Designing a minibinder for a Maridesulfovibrio response regulator receiver protein

Target sequence, which may be one domain of the protein: MATSIRSHIKGKLKGKHILLADDEVLTTAEYENALIEAGCKLTRVKSIEEAYQSINKNKNNIDFIILDLDLHTVPTELKNYILEMGDNCTTNKAQVLGLYLCESKINISYCYYSVVANSYWRNKFEKDVNVYDKFDLAPIDLVEKIYETYVDQDKK

Starting binder sequence: MNVDKVLDEIDEVMKKDPEAGIKMGREFIDFLIDEEGYTNAQVKEALRKVKSDSLRVLLAQYLYRR

Co-folded model of the target and the binder:
């Protein structure tokens, strides 16, 4: 079973740099292992502030961002997005990063991957963003979803 | 068998000893499938009722890689 999983995703993300923003330890370990087996460079951060800093430092070097919705520590620079979310800001504070990416026109593909996927606030800025539930989408399937992004782009 | 009650008991163990809770949960999944004839879909639906987010996701992860 473990060998079969490795065979299905091995190397699919070779050459990609992925930012994973998630502060959960136990459930994230399998997702990290799947991403590493897929061959990507993985940067793991545990807060909205850390993700924000990593994006700005490395925006030309990050290919994809995986965001848990229930992240914390909103940097001062993004607090305006909390105000914009208003009553829609629940367990989904990480959406300030998605709004930031869209408004700043940072061209990095991203998705939400969370146990609170149902807290995602559908808004007019984040068009076509994928929101996945950790209970419903297995780590191997997450890798395949990310891979599909690059198969389409590589055909251009 | 009361699957929900057993999962609730495993969840209480998870709160005190995560390693033990995870092991018990995986063994229970194996039992449901191998001995009681549950399908993966039936096990997944039972897992939805697990209250601990961590245990629920960890057991779903196990189920998917079986």

The binder's third and fourth helices face a site with two neighbouring patches. One includes target Leu26, Thr27, Glu30 and Tyr31, all helical; the other runs from target Lys134 to Asp141 and includes Phe135. All structures and outcomes here are computed, and none has been checked by experiment. Each variant is built on, and compared with, the best design so far, called the reference. Substitutions always refer to the binder.

1. Binder Leu58, in helix 4, rests against target Leu26 and Thr27. What does L58T do? The variant ranks lower than the starting design. Threonine only grazes those residues, probably because its shorter, partly polar side chain cannot fill the space that leucine occupies.

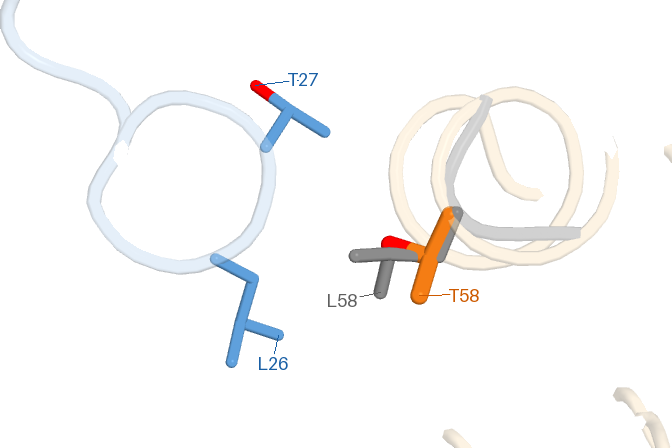
L58T beside target Leu26 and Thr27, with the old side chain in gray, the new one in orange and target residues in blue. Throughout, dashed lines are the polar contacts of just the one model drawn; the text goes by what most predictions agree on, which may be fewer bonds.

2. In binder helix 3, Lys44 and Arg48 each lie against target Phe135 and form a salt bridge with target Asp136, while Leu58 in helix 4 meets target Leu26 and Thr27. How does K44E+R48M+L58Q fare? It is predicted to be severely damaging, and the model finds no reliable placement for the binder. Removing positive charge and adding a glutamate near Asp136 could be costly, but this variant cannot separate the three substitutions.

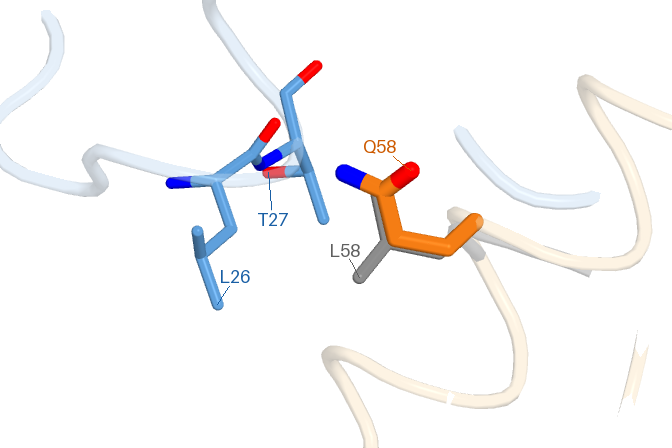
L58Q near target Leu26 and Thr27, with the variant superimposed on the earlier design's pose.

3. What about L58Q alone, at the binder's contact with target Leu26 and Thr27? It scores far below the reference. Glutamine hydrogen-bonds to the backbone of Leu26, but the leucine's packing is gone, and binder Gln61 loses its hydrogen bond to the Thr27 backbone. A polar bond seems a poor exchange for nonpolar contact here.

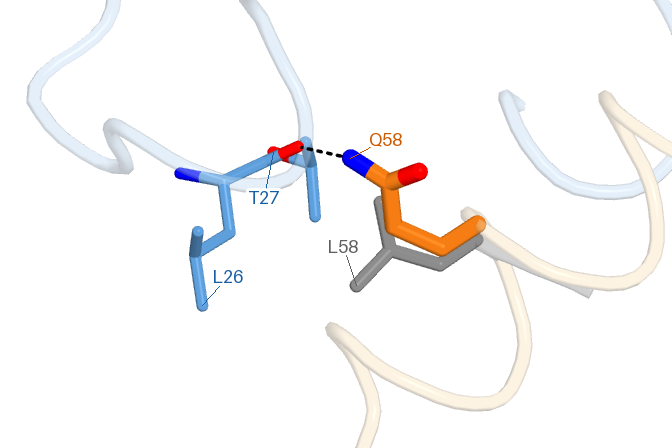
L58Q with target Leu26 and Thr27.

4. Binder Arg65, near the end of helix 4, forms a salt bridge with target Glu30. What follows from R65L? The variant ranks higher and becomes the reference. Leucine lies against Glu30, and binder Tyr64 trades its hydrogen bond to the target Phe135 backbone for one to Asp141, also reaching Ile140. Binder Lys44 now bonds to that backbone and gives up its salt bridge with Asp136. The gain may owe as much to this rearrangement as to the leucine itself.

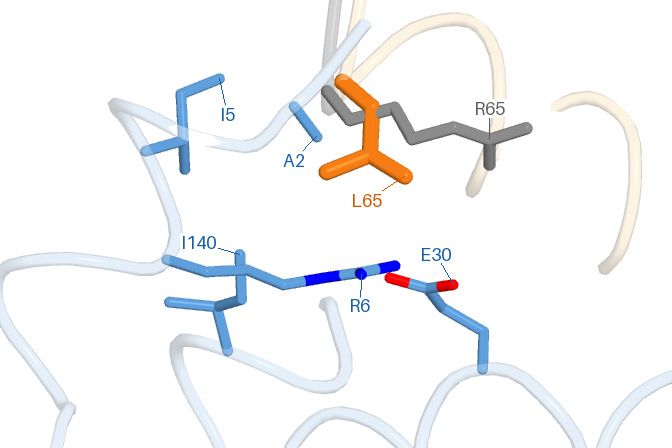
R65L among target Ala2, Ile5, Arg6, Glu30 and Ile140.

5. Binder Tyr64, in helix 4, now touches target Ala138, Ile140 and Asp141 and hydrogen-bonds to the last. How does Y64H compare? It is less likely to bind, by the model. Histidine keeps the hydrogen bond and the Ala138 contact but no longer packs against Ile140 or Asp141, and binder Leu65 leaves Glu30. The larger ring apparently offers useful surface beyond its hydrogen bond.

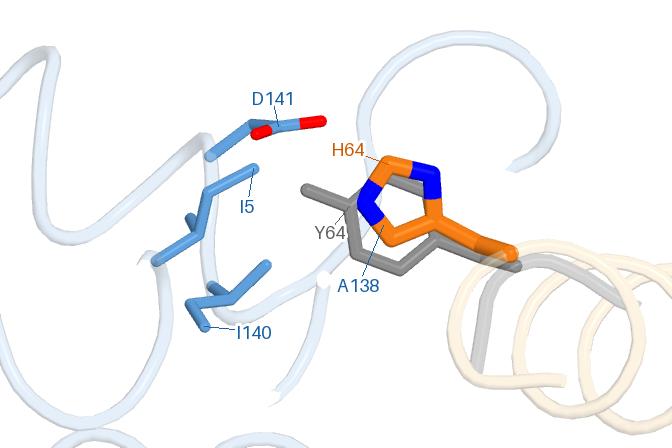
Y64H with target Ile5, Ala138, Ile140 and Asp141.

6. Binder Leu65 sits against target Glu30. What is the effect of L65M? The substitution is predicted to be deleterious. Methionine merely brushes target Ala2 and Arg6. Binder Tyr64 loses Ile140, and Lys44 returns from the Phe135 backbone to its salt bridge with Asp136. This partial reversal suggests that leucine's shape matters, beyond its being nonpolar.

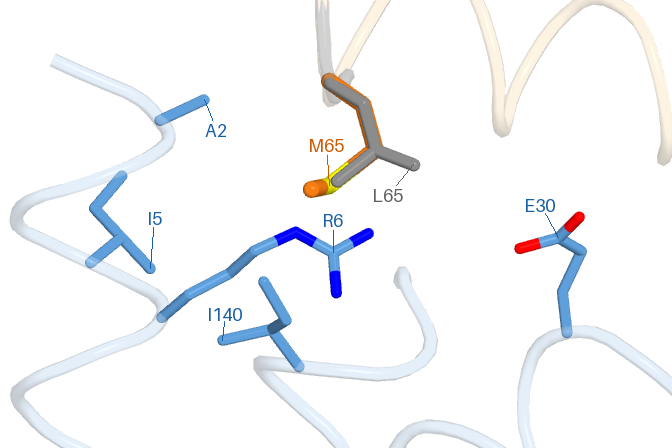
L65M among target Ala2, Ile5, Arg6, Glu30 and Ile140.

7. Binder Asn2, in a loop, has no lasting contact with the target. Gln61, in helix 4, hydrogen-bonds to the target Thr27 backbone and touches Glu30 and Pro139, while Leu65 also touches Glu30. Where does N2D+Q61R+L65R rank? It falls far lower, with no dependable model of the complex. Arg65 has already been accommodated in the starting design, so a charge crowded in at position 61 is a plausible but untested cause.

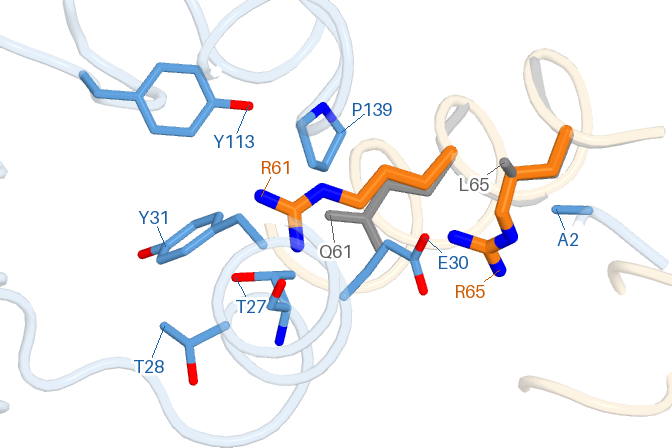
Q61R and L65R near target Thr27, Glu30, Tyr31 and Pro139, with the variant superimposed on the earlier design's pose.

8. Binder Arg48 and Arg56 both lean on target Phe135, Arg48 also pairs with Asp136, and Leu65 meets Glu30. What happens with R48K+R56A+L65K? The variant scores far below the reference. Lys48 and Ala56 still touch Phe135, and Lys65 packs against Glu30 and forms a salt bridge with it. However, position 48 loses its salt bridge, and binder Tyr64 parts from target Asp141. The new charge pair evidently does not offset the losses, though no single substitution can be blamed.

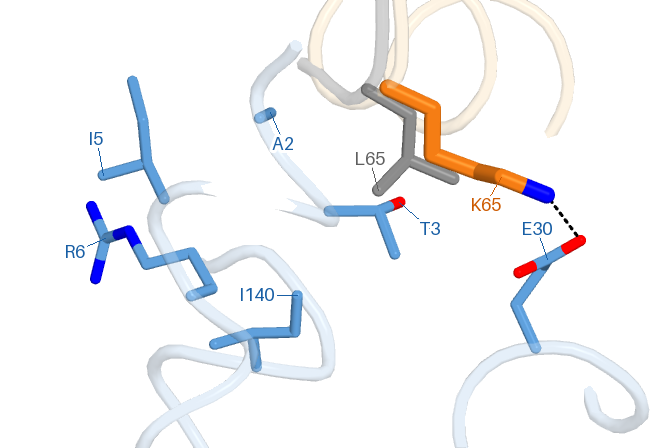
L65K with target residues including Ile5, Arg6, Glu30 and Ile140.

9. Binder Arg56, in helix 4, contacts target Phe135. What does R56L bring? The model predicts that it is damaging. Leucine still touches Phe135, and binder Val57 gains target Val115, but Gln61 slips off Pro139 and Tyr64 packs less against Asp141. The helix may shift slightly, at a cost to contacts farther along it.

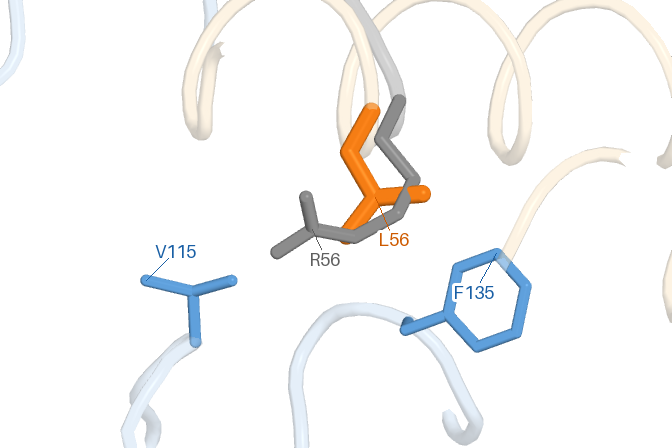
R56L with target Val115 and Phe135.

10. Binder Val6 in helix 1 and Val43 in helix 3 make no consistent target contact, while Ser54 in helix 4 hydrogen-bonds to target Glu24. How does V6I+V43A+S54I do? It is predicted to be advantageous, and all three substitutions enter the reference. Ile54 lies against target Glu24 and Leu26, whereas Ile6 and Ala43 stay off the interface. Added nonpolar contact is a likely explanation, but the other two could contribute through the binder's fold.

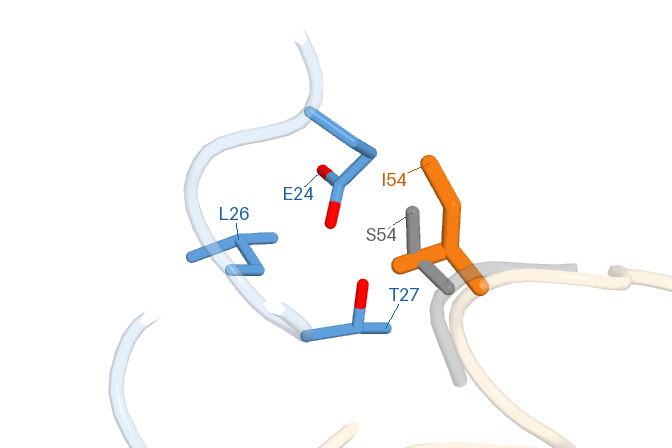
S54I with target Glu24, Leu26 and Thr27.

11. With binder Ile54 against target Glu24 and Leu26, what comes of I54D? This variant ranks lower. Aspartate still touches Leu26 but places a negative charge close to that of Glu24. Repulsion and reduced nonpolar surface probably both count against it.

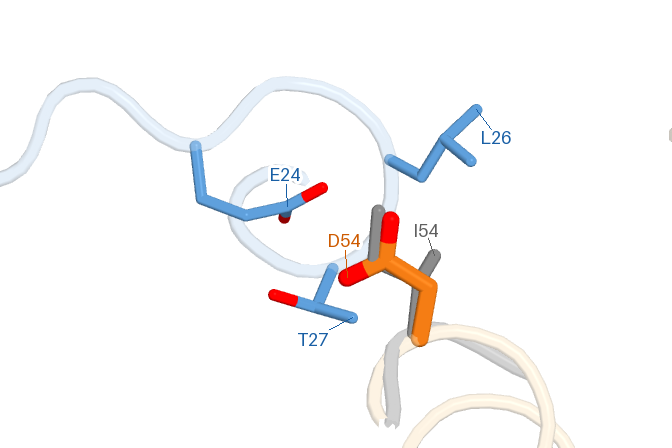
I54D with target Glu24, Leu26 and Thr27.

12. Binder Leu47, in helix 3, touches target Phe135, and Ile54 touches Glu24 and Leu26. Gln61 contacts Glu30 and Pro139 and bonds to the Thr27 backbone. What is the outcome of L47V+I54M+Q61M? It is much less likely to bind, by the model. Val47 keeps Phe135, but Met54 loses Leu26, and Met61 retains the packing without the hydrogen bond. Binder Leu65 also loses a contact with target Ile5. These losses may add up, but their shares are unknown.

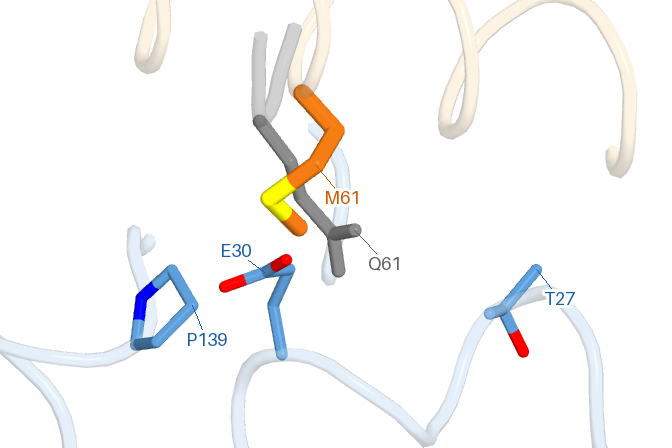
Q61M with target Thr27, Glu30 and Pro139.

13. Along binder helix 4, Arg56 meets target Phe135, Leu58 meets Leu26 and Thr27, and Leu65 meets Ile5 and Glu30. How does R56F+L58I+L65K compare? It is predicted to be strongly deleterious, and the binder cannot be placed with confidence. Each of these positions has proved sensitive to other single substitutions, but there are no reliable contacts to show which matters here.

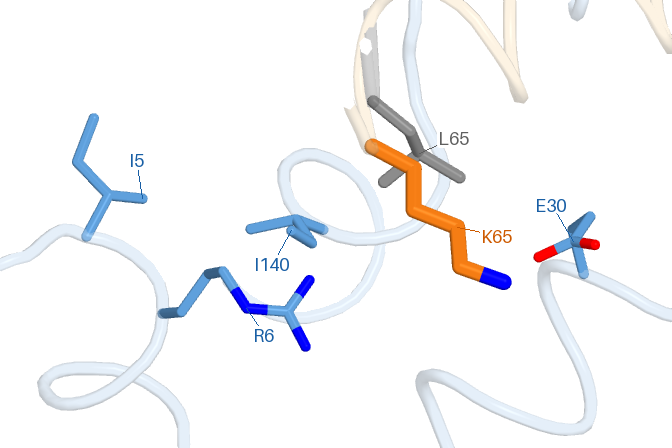
L65K with target Ile5, Arg6, Glu30 and Ile140.

14. Binder Ile22, in helix 2, only just reaches target Leu26. What does I22A do? It scores below the reference. Alanine has no persistent target contact, yet so small a loss hardly explains the result. Isoleucine may also help hold the binder's helices together.

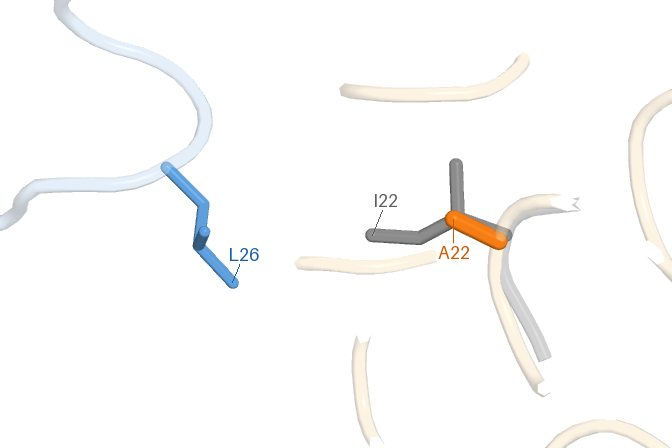
I22A near target Leu26.

15. Binder Gln61 hydrogen-bonds to the target Thr27 backbone and lies against Glu30 and Pro139. What happens with Q61W? The substitution is predicted to be beneficial and is carried forward. Tryptophan contacts target Thr27, Glu30, Tyr31, Tyr113, Lys134, Ala138 and Pro139, and hydrogen-bonds to the Lys134 backbone. Binder Arg26 gains a salt bridge with Glu30, while Arg48 loses its bridge to Asp136, Tyr64 loses Ile140, and Leu65 loses Ile5. The broad indole ring seems to fill the space between the two patches while still supplying a hydrogen bond.

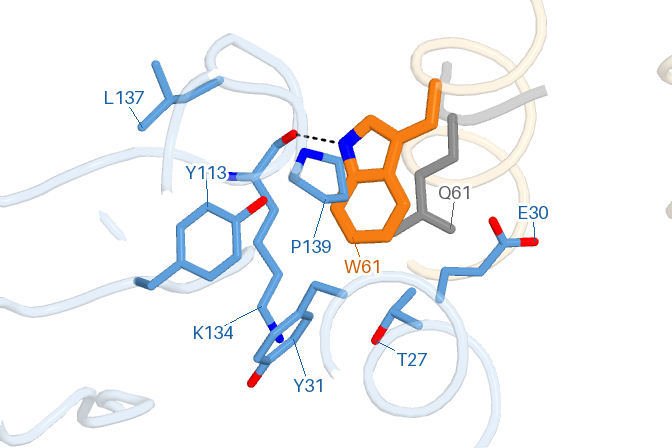
Q61W among target Thr27, Glu30, Tyr31, Tyr113, Lys134, Leu137 and Pro139.

16. Binder Leu58 now touches target Leu26, Thr27 and Glu30. Where does L58F rank? It comes out lower than the reference. Phenylalanine meets the same residues, but binder Arg26 loses its salt bridge with Glu30, and Lys44 loses its bond to the Phe135 backbone. The extra bulk probably nudges the binder out of position without reaching new partners.

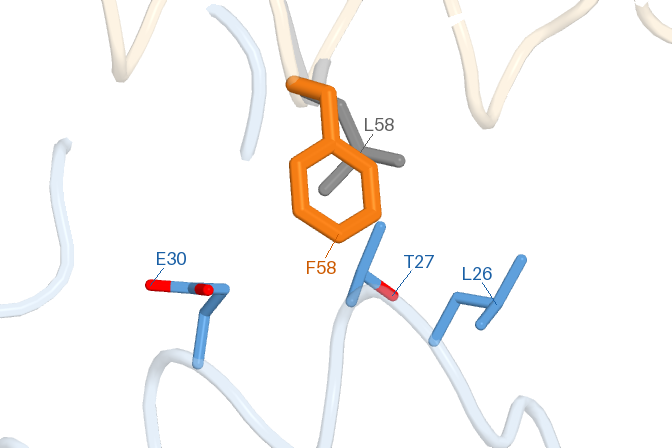
L58F with target Leu26, Thr27 and Glu30.

The best design overall is variant 15, which carries V6I+V43A+S54I+Q61W+R65L. It ranks far higher than the starting design, and its interface is predicted with confidence.

Final binder sequence: MNVDKILDEIDEVMKKDPEAGIKMGREFIDFLIDEEGYTNAQAKEALRKVKSDILRVLLAWYLYLR

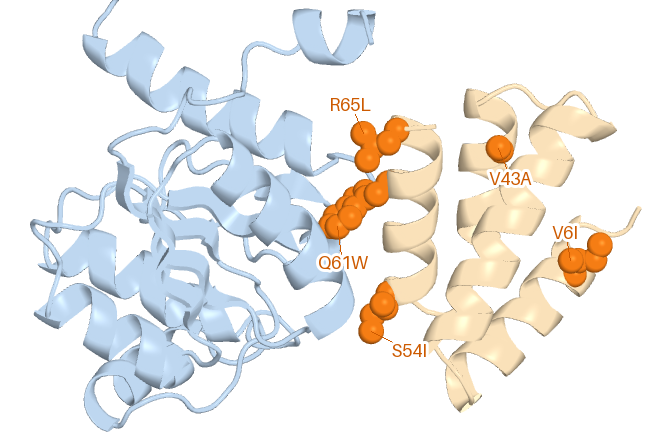
The final complex, with the target in pale blue, the binder in pale orange and side chains that differ from the start as orange spheres.

The predictions favor a binder whose fourth helix spans both patches, with tryptophan at position 61 between them. Beside target Leu26, they favor nonpolar side chains of moderate size: leucine at 58 and isoleucine at 54. Tyrosine at 64 is preferred to histidine for reaching target Ala138 and Asp141. Leucine is preferred to arginine or methionine at 65, although it has no steady contact in the final model. Binder Lys44, Leu47, Arg48, Arg56, Val57 and Ala60 surround target Phe135, and Arg26 pairs with target Glu30.

The predictions disfavor polar or bulkier residues at 58, a negative charge at 54 beside target Glu24, leucine at 56 and alanine at 22. Overall, they favor close, well-fitted packing, even when it costs a salt bridge.